# Fitting a nanobody to thioredoxin

Start with a tryptophan. It sits in a loop just ahead of the paired cysteines of our target, thioredoxin from Actinomadura sp. KC06, and several side chains of our binder, a nanobody, gather around it.

The target: MADETIVDVTSANYAQVMEMSNTKPVVLNFTAGWCHWCQVQKPYLQRYHDEDAGAWVWARVDVDRNPSIMRQYGVRGIPALVSVRKGSEYGSRFVGFDPSSPEALRAWLTNVIRNY

The starting binder: QVQLQESGGGLVQAGGSLRLSCAASGISIKDNILAWYRQTPGKQRERIAIIKSDGSTNYVDSVKGRFTISRDDAKNTMYLQMNSLIPEDTAVYYCNLIKRLDFFYEFFWGRGTQVTVSS

Nothing here is measured in a lab: both structures and outcomes are computed predictions. Numbering runs sequentially along each chain and follows no antibody scheme.

That tryptophan is target W34, touched by binder I33, I98, Y105 and F107. The binder's third recognition loop, CDR3, pairs its backbone with the target's, hydrogen bonding F103, Y105 and F107 to target F97, I78 and R76, respectively. From the binder's framework, R47 forms a salt bridge with target D64.

Each trial mutates the best design so far, the template, and is judged against it.

## Trial 1: L101V and F103Y

With L101V and F103Y, both in CDR3, the modelled interaction gets weaker. Valine grazes target W37 as leucine does, and tyrosine keeps phenylalanine's contacts with target W37, F97, D98 and P99. The losses lie elsewhere, including binder I33's contact with target W34, so the local contacts don't explain the result.

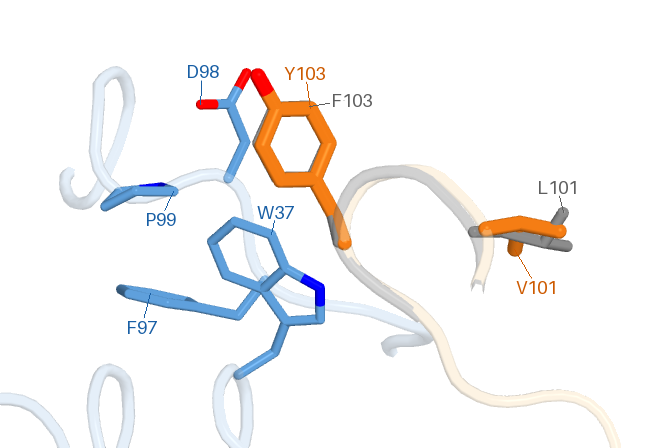
Binder F103Y and L101V, with old side chains gray and new ones orange, beside target W37, F97, D98 and P99 in blue. Each close-up shows one of several predicted models, with close polar atoms joined by dashes; some don't hold up in repeat predictions, and the text doesn't count them.

## Trial 2: I98F and R100L

I98F and R100L also weaken the modelled interaction. At the start of CDR3, the larger phenylalanine still meets target W34, while leucine gives up arginine's faint contact with target H36. The framework gains hydrogen bonds to target D64, but binder Y105 loses its bond to target H36. Extra contacts in one place don't guarantee a better fit overall.

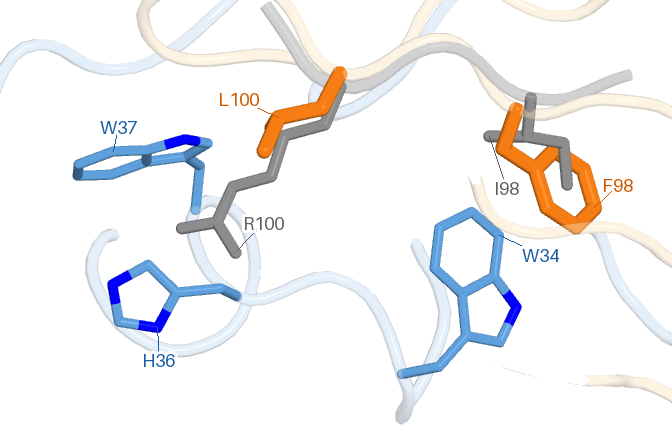
Binder I98F and R100L near target W34, H36 and W37.

## Trial 3: F103E and F104V

Make F103E and F104V, and the modelled interaction stays about the same. Glutamate loses target W37 and P99 and brings a like charge near target D98; valine loses target V95. Yet the backbone bond to target F97 survives, and binder D102 gains one to target W37, which may compensate. We keep the template.

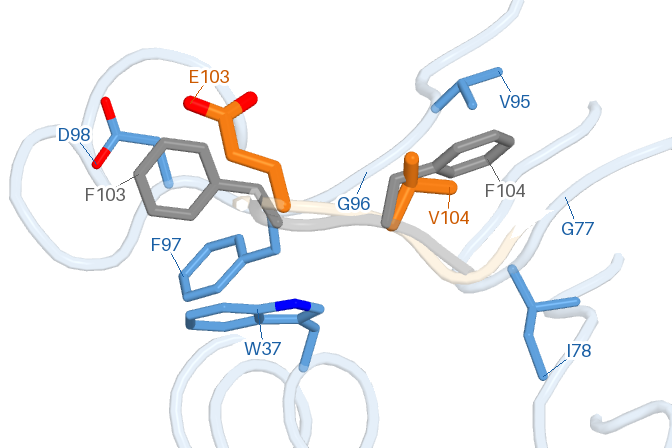
Binder F103E and F104V with target W37, V95, F97 and D98.

## Trial 4: D102M and Y105L

D102M with Y105L makes the modelled interaction much weaker. Methionine finds no steady partner. Leucine keeps the backbone bond to target I78, but loses tyrosine's contact with target W37 and its hydrogen bond to the target H36 backbone. The missing ring and hydroxyl are plausible causes, though neither mutation is tested alone.

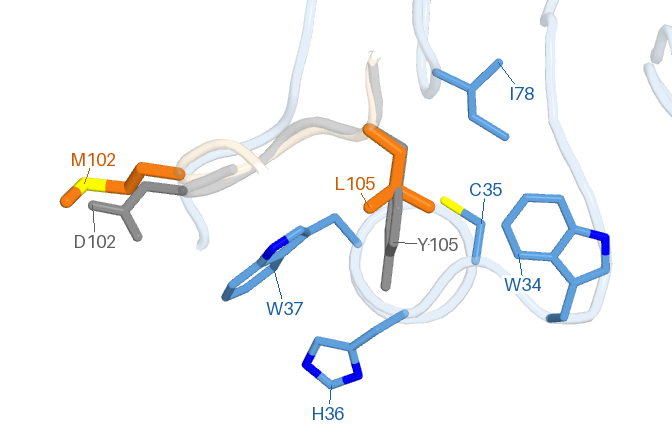
Binder Y105L and D102M beside target W34, C35, H36, W37 and I78.

## Trial 5: F103I and F107M

After F103I and F107M, the modelled interaction is far weaker. Isoleucine loses target W37 and P99. Binder F107 normally nestles among target W34, V63, M70, R76, G77 and I78, whereas methionine rests against only W34, V63 and I78. Both backbone bonds persist, which points toward poorer side-chain fit.

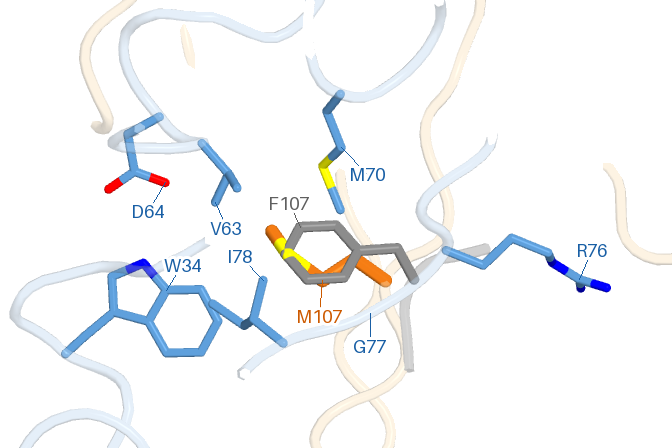
Binder F107M among target W34, V63, M70 and I78.

## Trial 6: F103V and Y105H

F103V and Y105H weaken the modelled interaction greatly. Histidine preserves tyrosine's hydrogen bonds to target H36 and I78, but neither new side chain lies against target W37. Hydrogen bonds alone seem insufficient, and covering this second tryptophan may matter too.

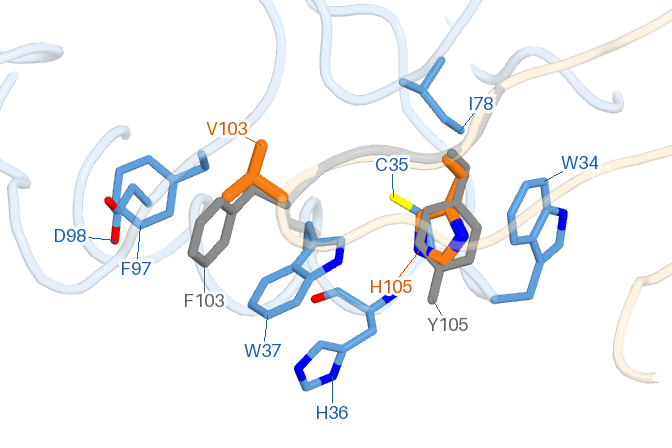
Binder Y105H and F103V near target H36, W37, I78 and F97.

## Trial 7: L101I and F103G

With L101I and F103G, we get a weaker modelled interaction. The backbone of binder I101 gains a hydrogen bond to target W37. Glycine keeps the backbone bond to target F97 but loses all of phenylalanine's packing, and it may also loosen the loop.

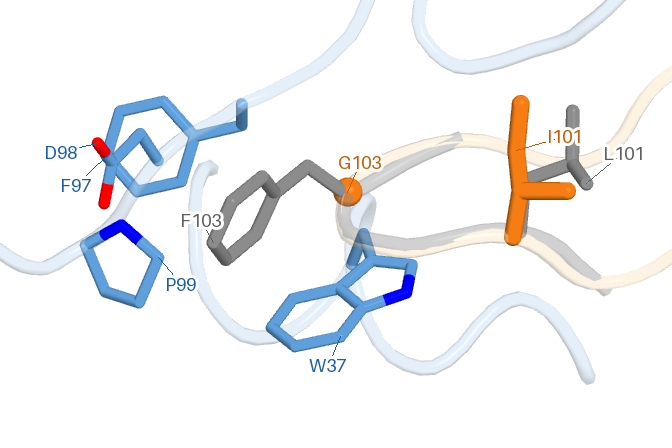
Binder F103G and L101I beside target W37, F97, D98 and P99.

## Trial 8: D102G and E106L

D102G and E106L make the modelled interaction much stronger. Both original acidic residues only skim the target. Now glycine's backbone hydrogen bonds to target W37, and leucine lies against target R76. Binder R47 also gains a backbone bond to target D64.

Why might leucine suit an arginine? Arginine has a hydrocarbon stem beneath its charged tip, and glycine may meanwhile let the loop turn more easily. We can't divide the credit, and both mutations enter the template.

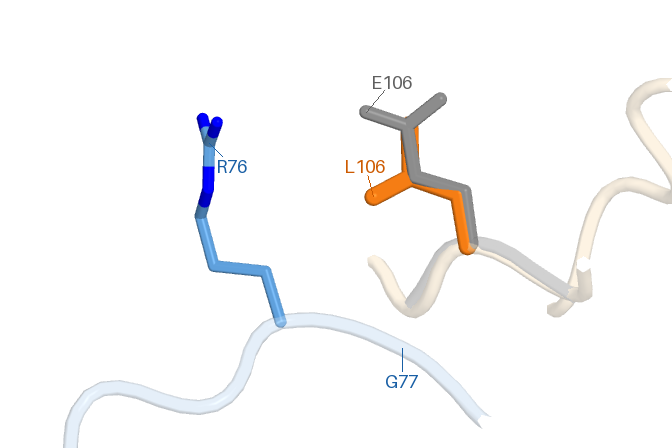
Binder E106L next to target R76 and G77.

## Trial 9: R100E and F107M

On this new template, R100E and F107M weaken the modelled interaction. Glutamate trades arginine's packing against target W37 for a hydrogen bond. Methionine loses target M70, G77 and I78, suggesting again that a flexible chain fills this hydrophobic patch less well than a flat ring.

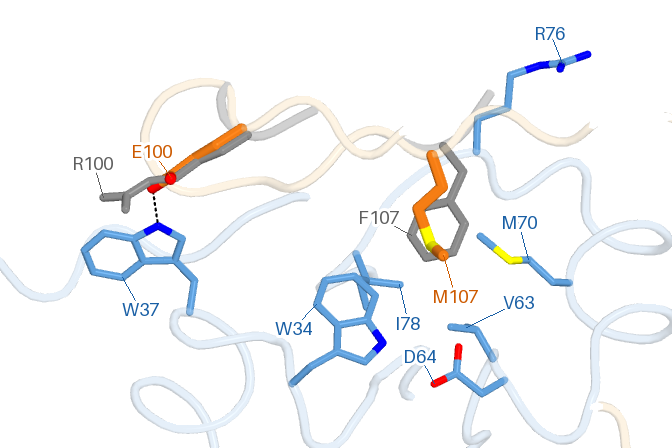
Binder F107M and R100E with target W34, W37, M70 and I78.

## Trial 10: F104Y and F107N

Under F104Y and F107N, the modelled interaction becomes far weaker. The binder can't be placed with confidence, so we have no new contacts to read. A small, polar asparagine would probably suit phenylalanine's greasy surroundings poorly, but that is chemical inference.

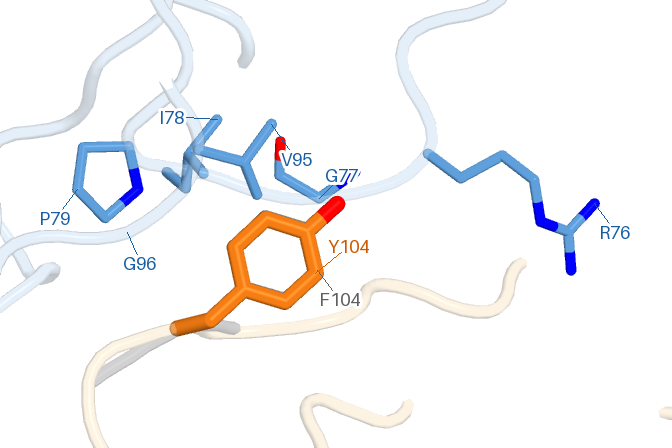
Binder F104Y with target G77, I78, V95 and G96.

## Trial 11: K52M and F104Y

Pair K52M with F104Y, and the modelled interaction gets stronger. In CDR2, lysine only brushes target W34, whereas uncharged methionine settles against its ring. Tyrosine keeps phenylalanine's contacts with target G77, I78, V95 and G96 and adds a hydrogen bond to the G77 backbone. Binder Y37 gains one to the target V63 backbone. Either mutation could contribute, and both join the template.

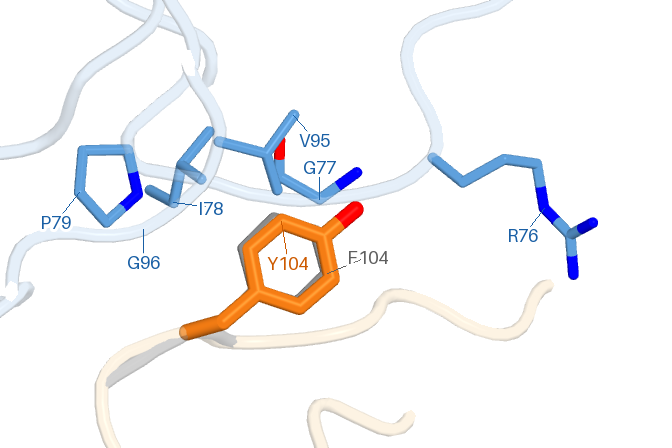
Binder F104Y beside target G77, I78, V95 and G96.

## Trial 12: M52V and F108L

M52V and F108L leave the modelled interaction much weaker. Valine, apparently too short, loses target W34, and leucine loses phenylalanine's faint touch on target R76. The framework's hydrogen bonds to the backbones of target V63 and D64 disappear too, so the effect spreads beyond the mutated positions.

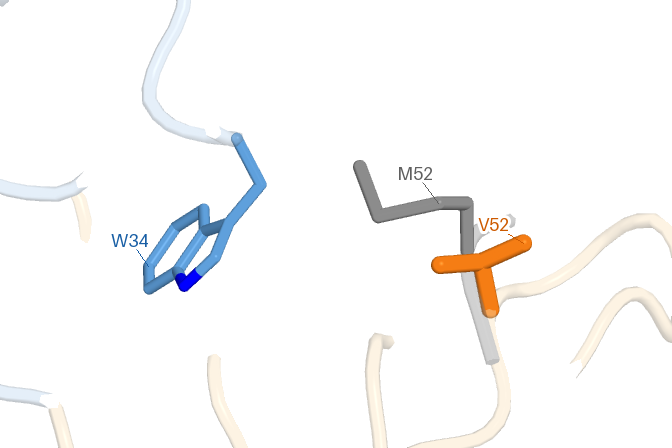
Binder M52V next to target W34.

## Trial 13: F103Y and Y104F

With F103Y and Y104F, the modelled interaction is essentially unchanged. Both rings keep their neighbours, although binder position 104 loses its hydrogen bond to target G77. That bond looks dispensable, unless the other mutation compensates. The template stays as it is.

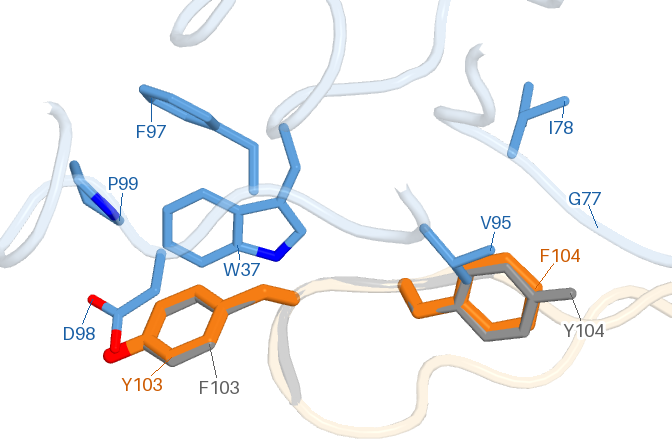
Binder F103Y and Y104F among target W37, G77, V95 and F97.

## Trial 14: G102K and F107G

G102K and F107G sharply weaken the modelled interaction. Lysine loses glycine's backbone bond to target W37. At binder position 107, the backbone bond to target R76 remains, but all the packing vanishes with the ring. Leaving that hydrophobic patch empty is probably costly.

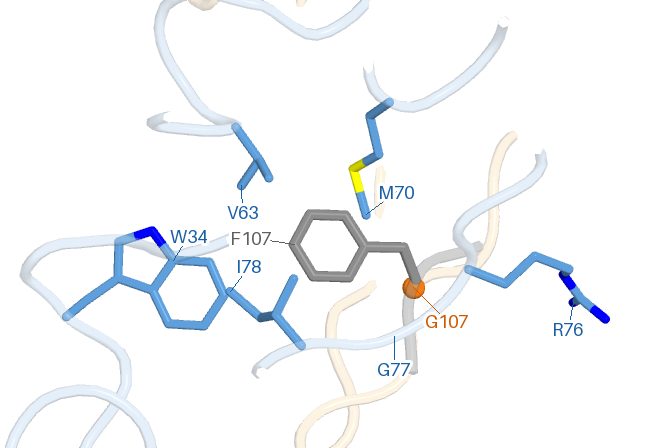
Binder F107G among target W34, V63, M70, R76 and I78.

## Trial 15: I33K and L106M

Introduce I33K and L106M, and the modelled interaction gets much weaker. Lysine, in CDR1, still touches target W34, and methionine still touches target R76, so the immediate partners explain little. The framework does lose hydrogen bonds to target V63 and D64. Perhaps a charge in the nonpolar cluster around target W34 shifts how the binder sits.

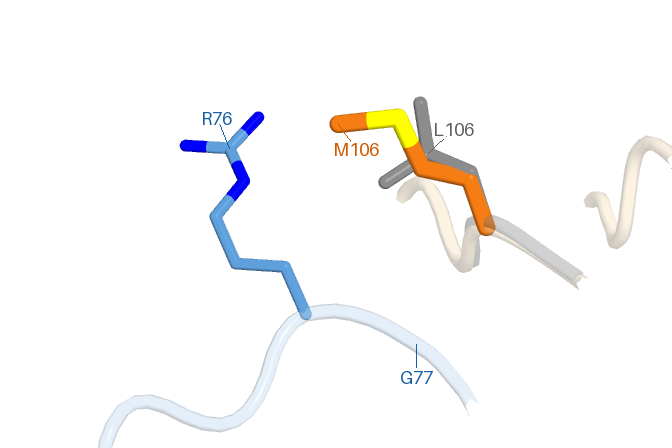
Binder L106M beside target R76 and G77.

## Trial 16: Y104I and F107Y

Y104I and F107Y give a weaker modelled interaction. Isoleucine keeps the old neighbours but loses the hydrogen bond to target G77. The new tyrosine retains target M70 and I78 while losing W34, V63 and G77. Its added hydroxyl may push the ring out of position.

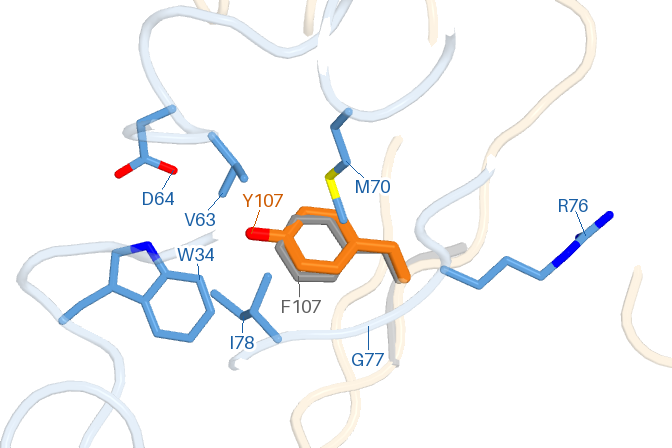
Binder F107Y with target W34, V63, M70 and I78.

## Trial 17: Y104L and F107Y

With Y104L and F107Y, the modelled interaction again gets weaker. Leucine touches the same target residues as isoleucine, and tyrosine again loses target W34, V63 and G77. The repetition casts suspicion on F107Y, although both trials also remove the ring at binder position 104.

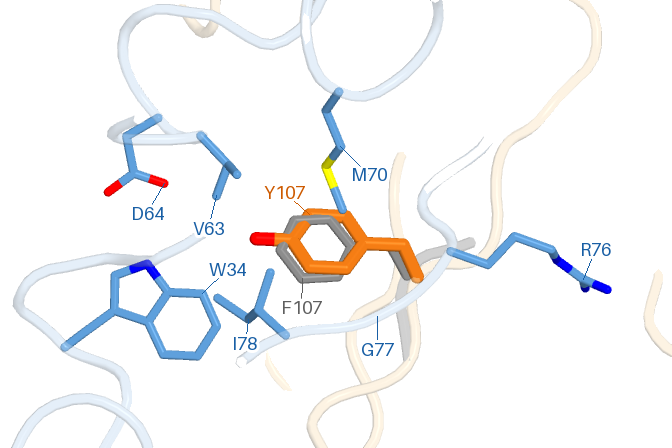
Binder F107Y near target W34, V63, G77 and I78.

## Trial 18: R100E and Y104F

After R100E and Y104F, the modelled interaction holds roughly steady. Glutamate hydrogen bonds to target W37 in place of arginine's packing, and phenylalanine drops the bond to target G77. We keep the template, but R100E being tolerated here makes F107M the likelier cause in trial 9.

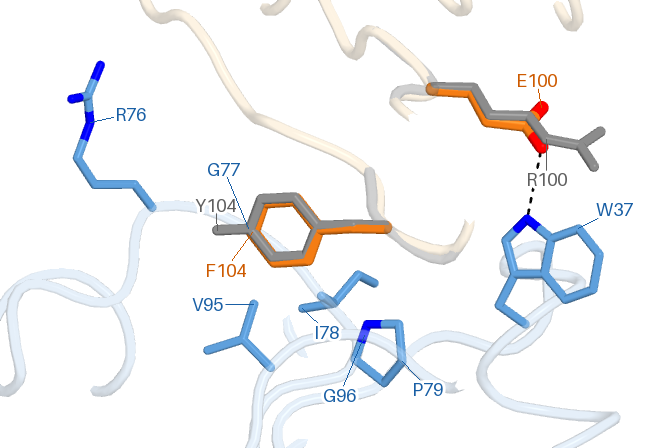
Binder Y104F and R100E beside target W37, G77, I78 and V95.

## Trial 19: Y104F and F107L

Y104F with F107L makes the modelled interaction far weaker. Phenylalanine again loses the bond to target G77. Leucine keeps the backbone bond to target R76, but its side chain reaches only target W34. Since Y104F is tolerated in two other pairings, the likely lesson is that binder position 107 needs shape as well as hydrophobicity.

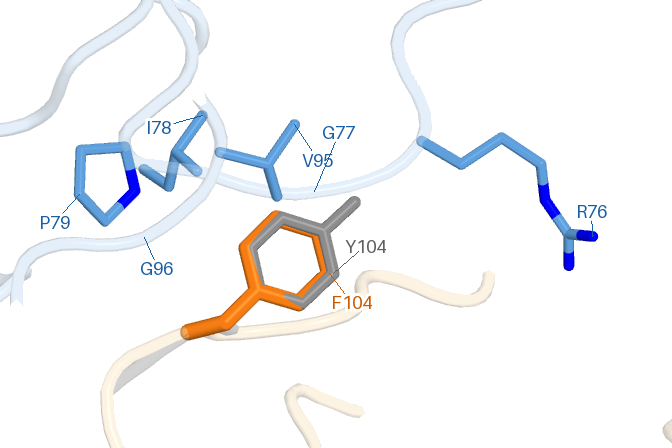
Binder Y104F with target G77, I78, V95 and G96.

## The resulting design: K52M, D102G, F104Y and E106L

The best design comes from trial 11, and its modelled interaction is much stronger than the starting binder's.

Its sequence: QVQLQESGGGLVQAGGSLRLSCAASGISIKDNILAWYRQTPGKQRERIAIIMSDGSTNYVDSVKGRFTISRDDAKNTMYLQMNSLIPEDTAVYYCNLIKRLGFYYLFFWGRGTQVTVSS

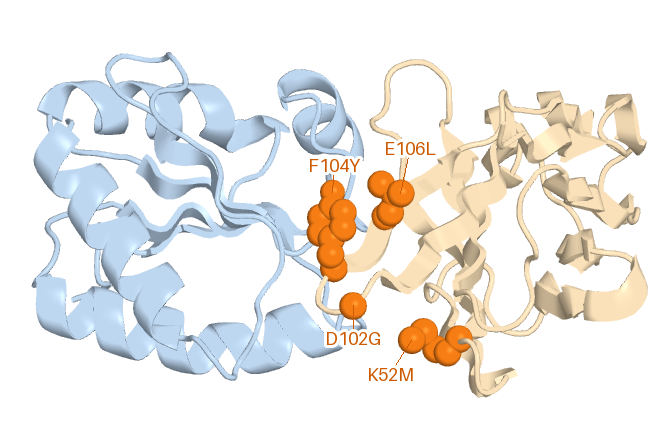
The whole complex, with the target pale blue, the binder pale orange and the side chains that differ from the start as orange spheres.

So what does this target want? The predictions favor a CDR3 whose backbone pairs with target R76, I78 and F97, with phenylalanine at binder position 107 filling the patch around target W34, V63, M70 and I78. Every trial replacing that ring weakens the modelled interaction, though each includes a second mutation.

They also favor nonpolar company for target W34, supplied by binder I33, I50, M52 and I98, with Y105 spanning both target tryptophans. Glycine at binder position 102 together with leucine at 106 is preferred to the original acidic pair, while framework Y37 and R47 hold the stretch around target D64.

Binder positions 100, 103 and 104 look more forgiving, although aromatic rings at 103 and 104 are a reasonable default. The predictions lean against glycine at 103, smaller side chains at 105, anything tried besides phenylalanine at 107, and shortened or charged side chains next to the residue we began with, target W34.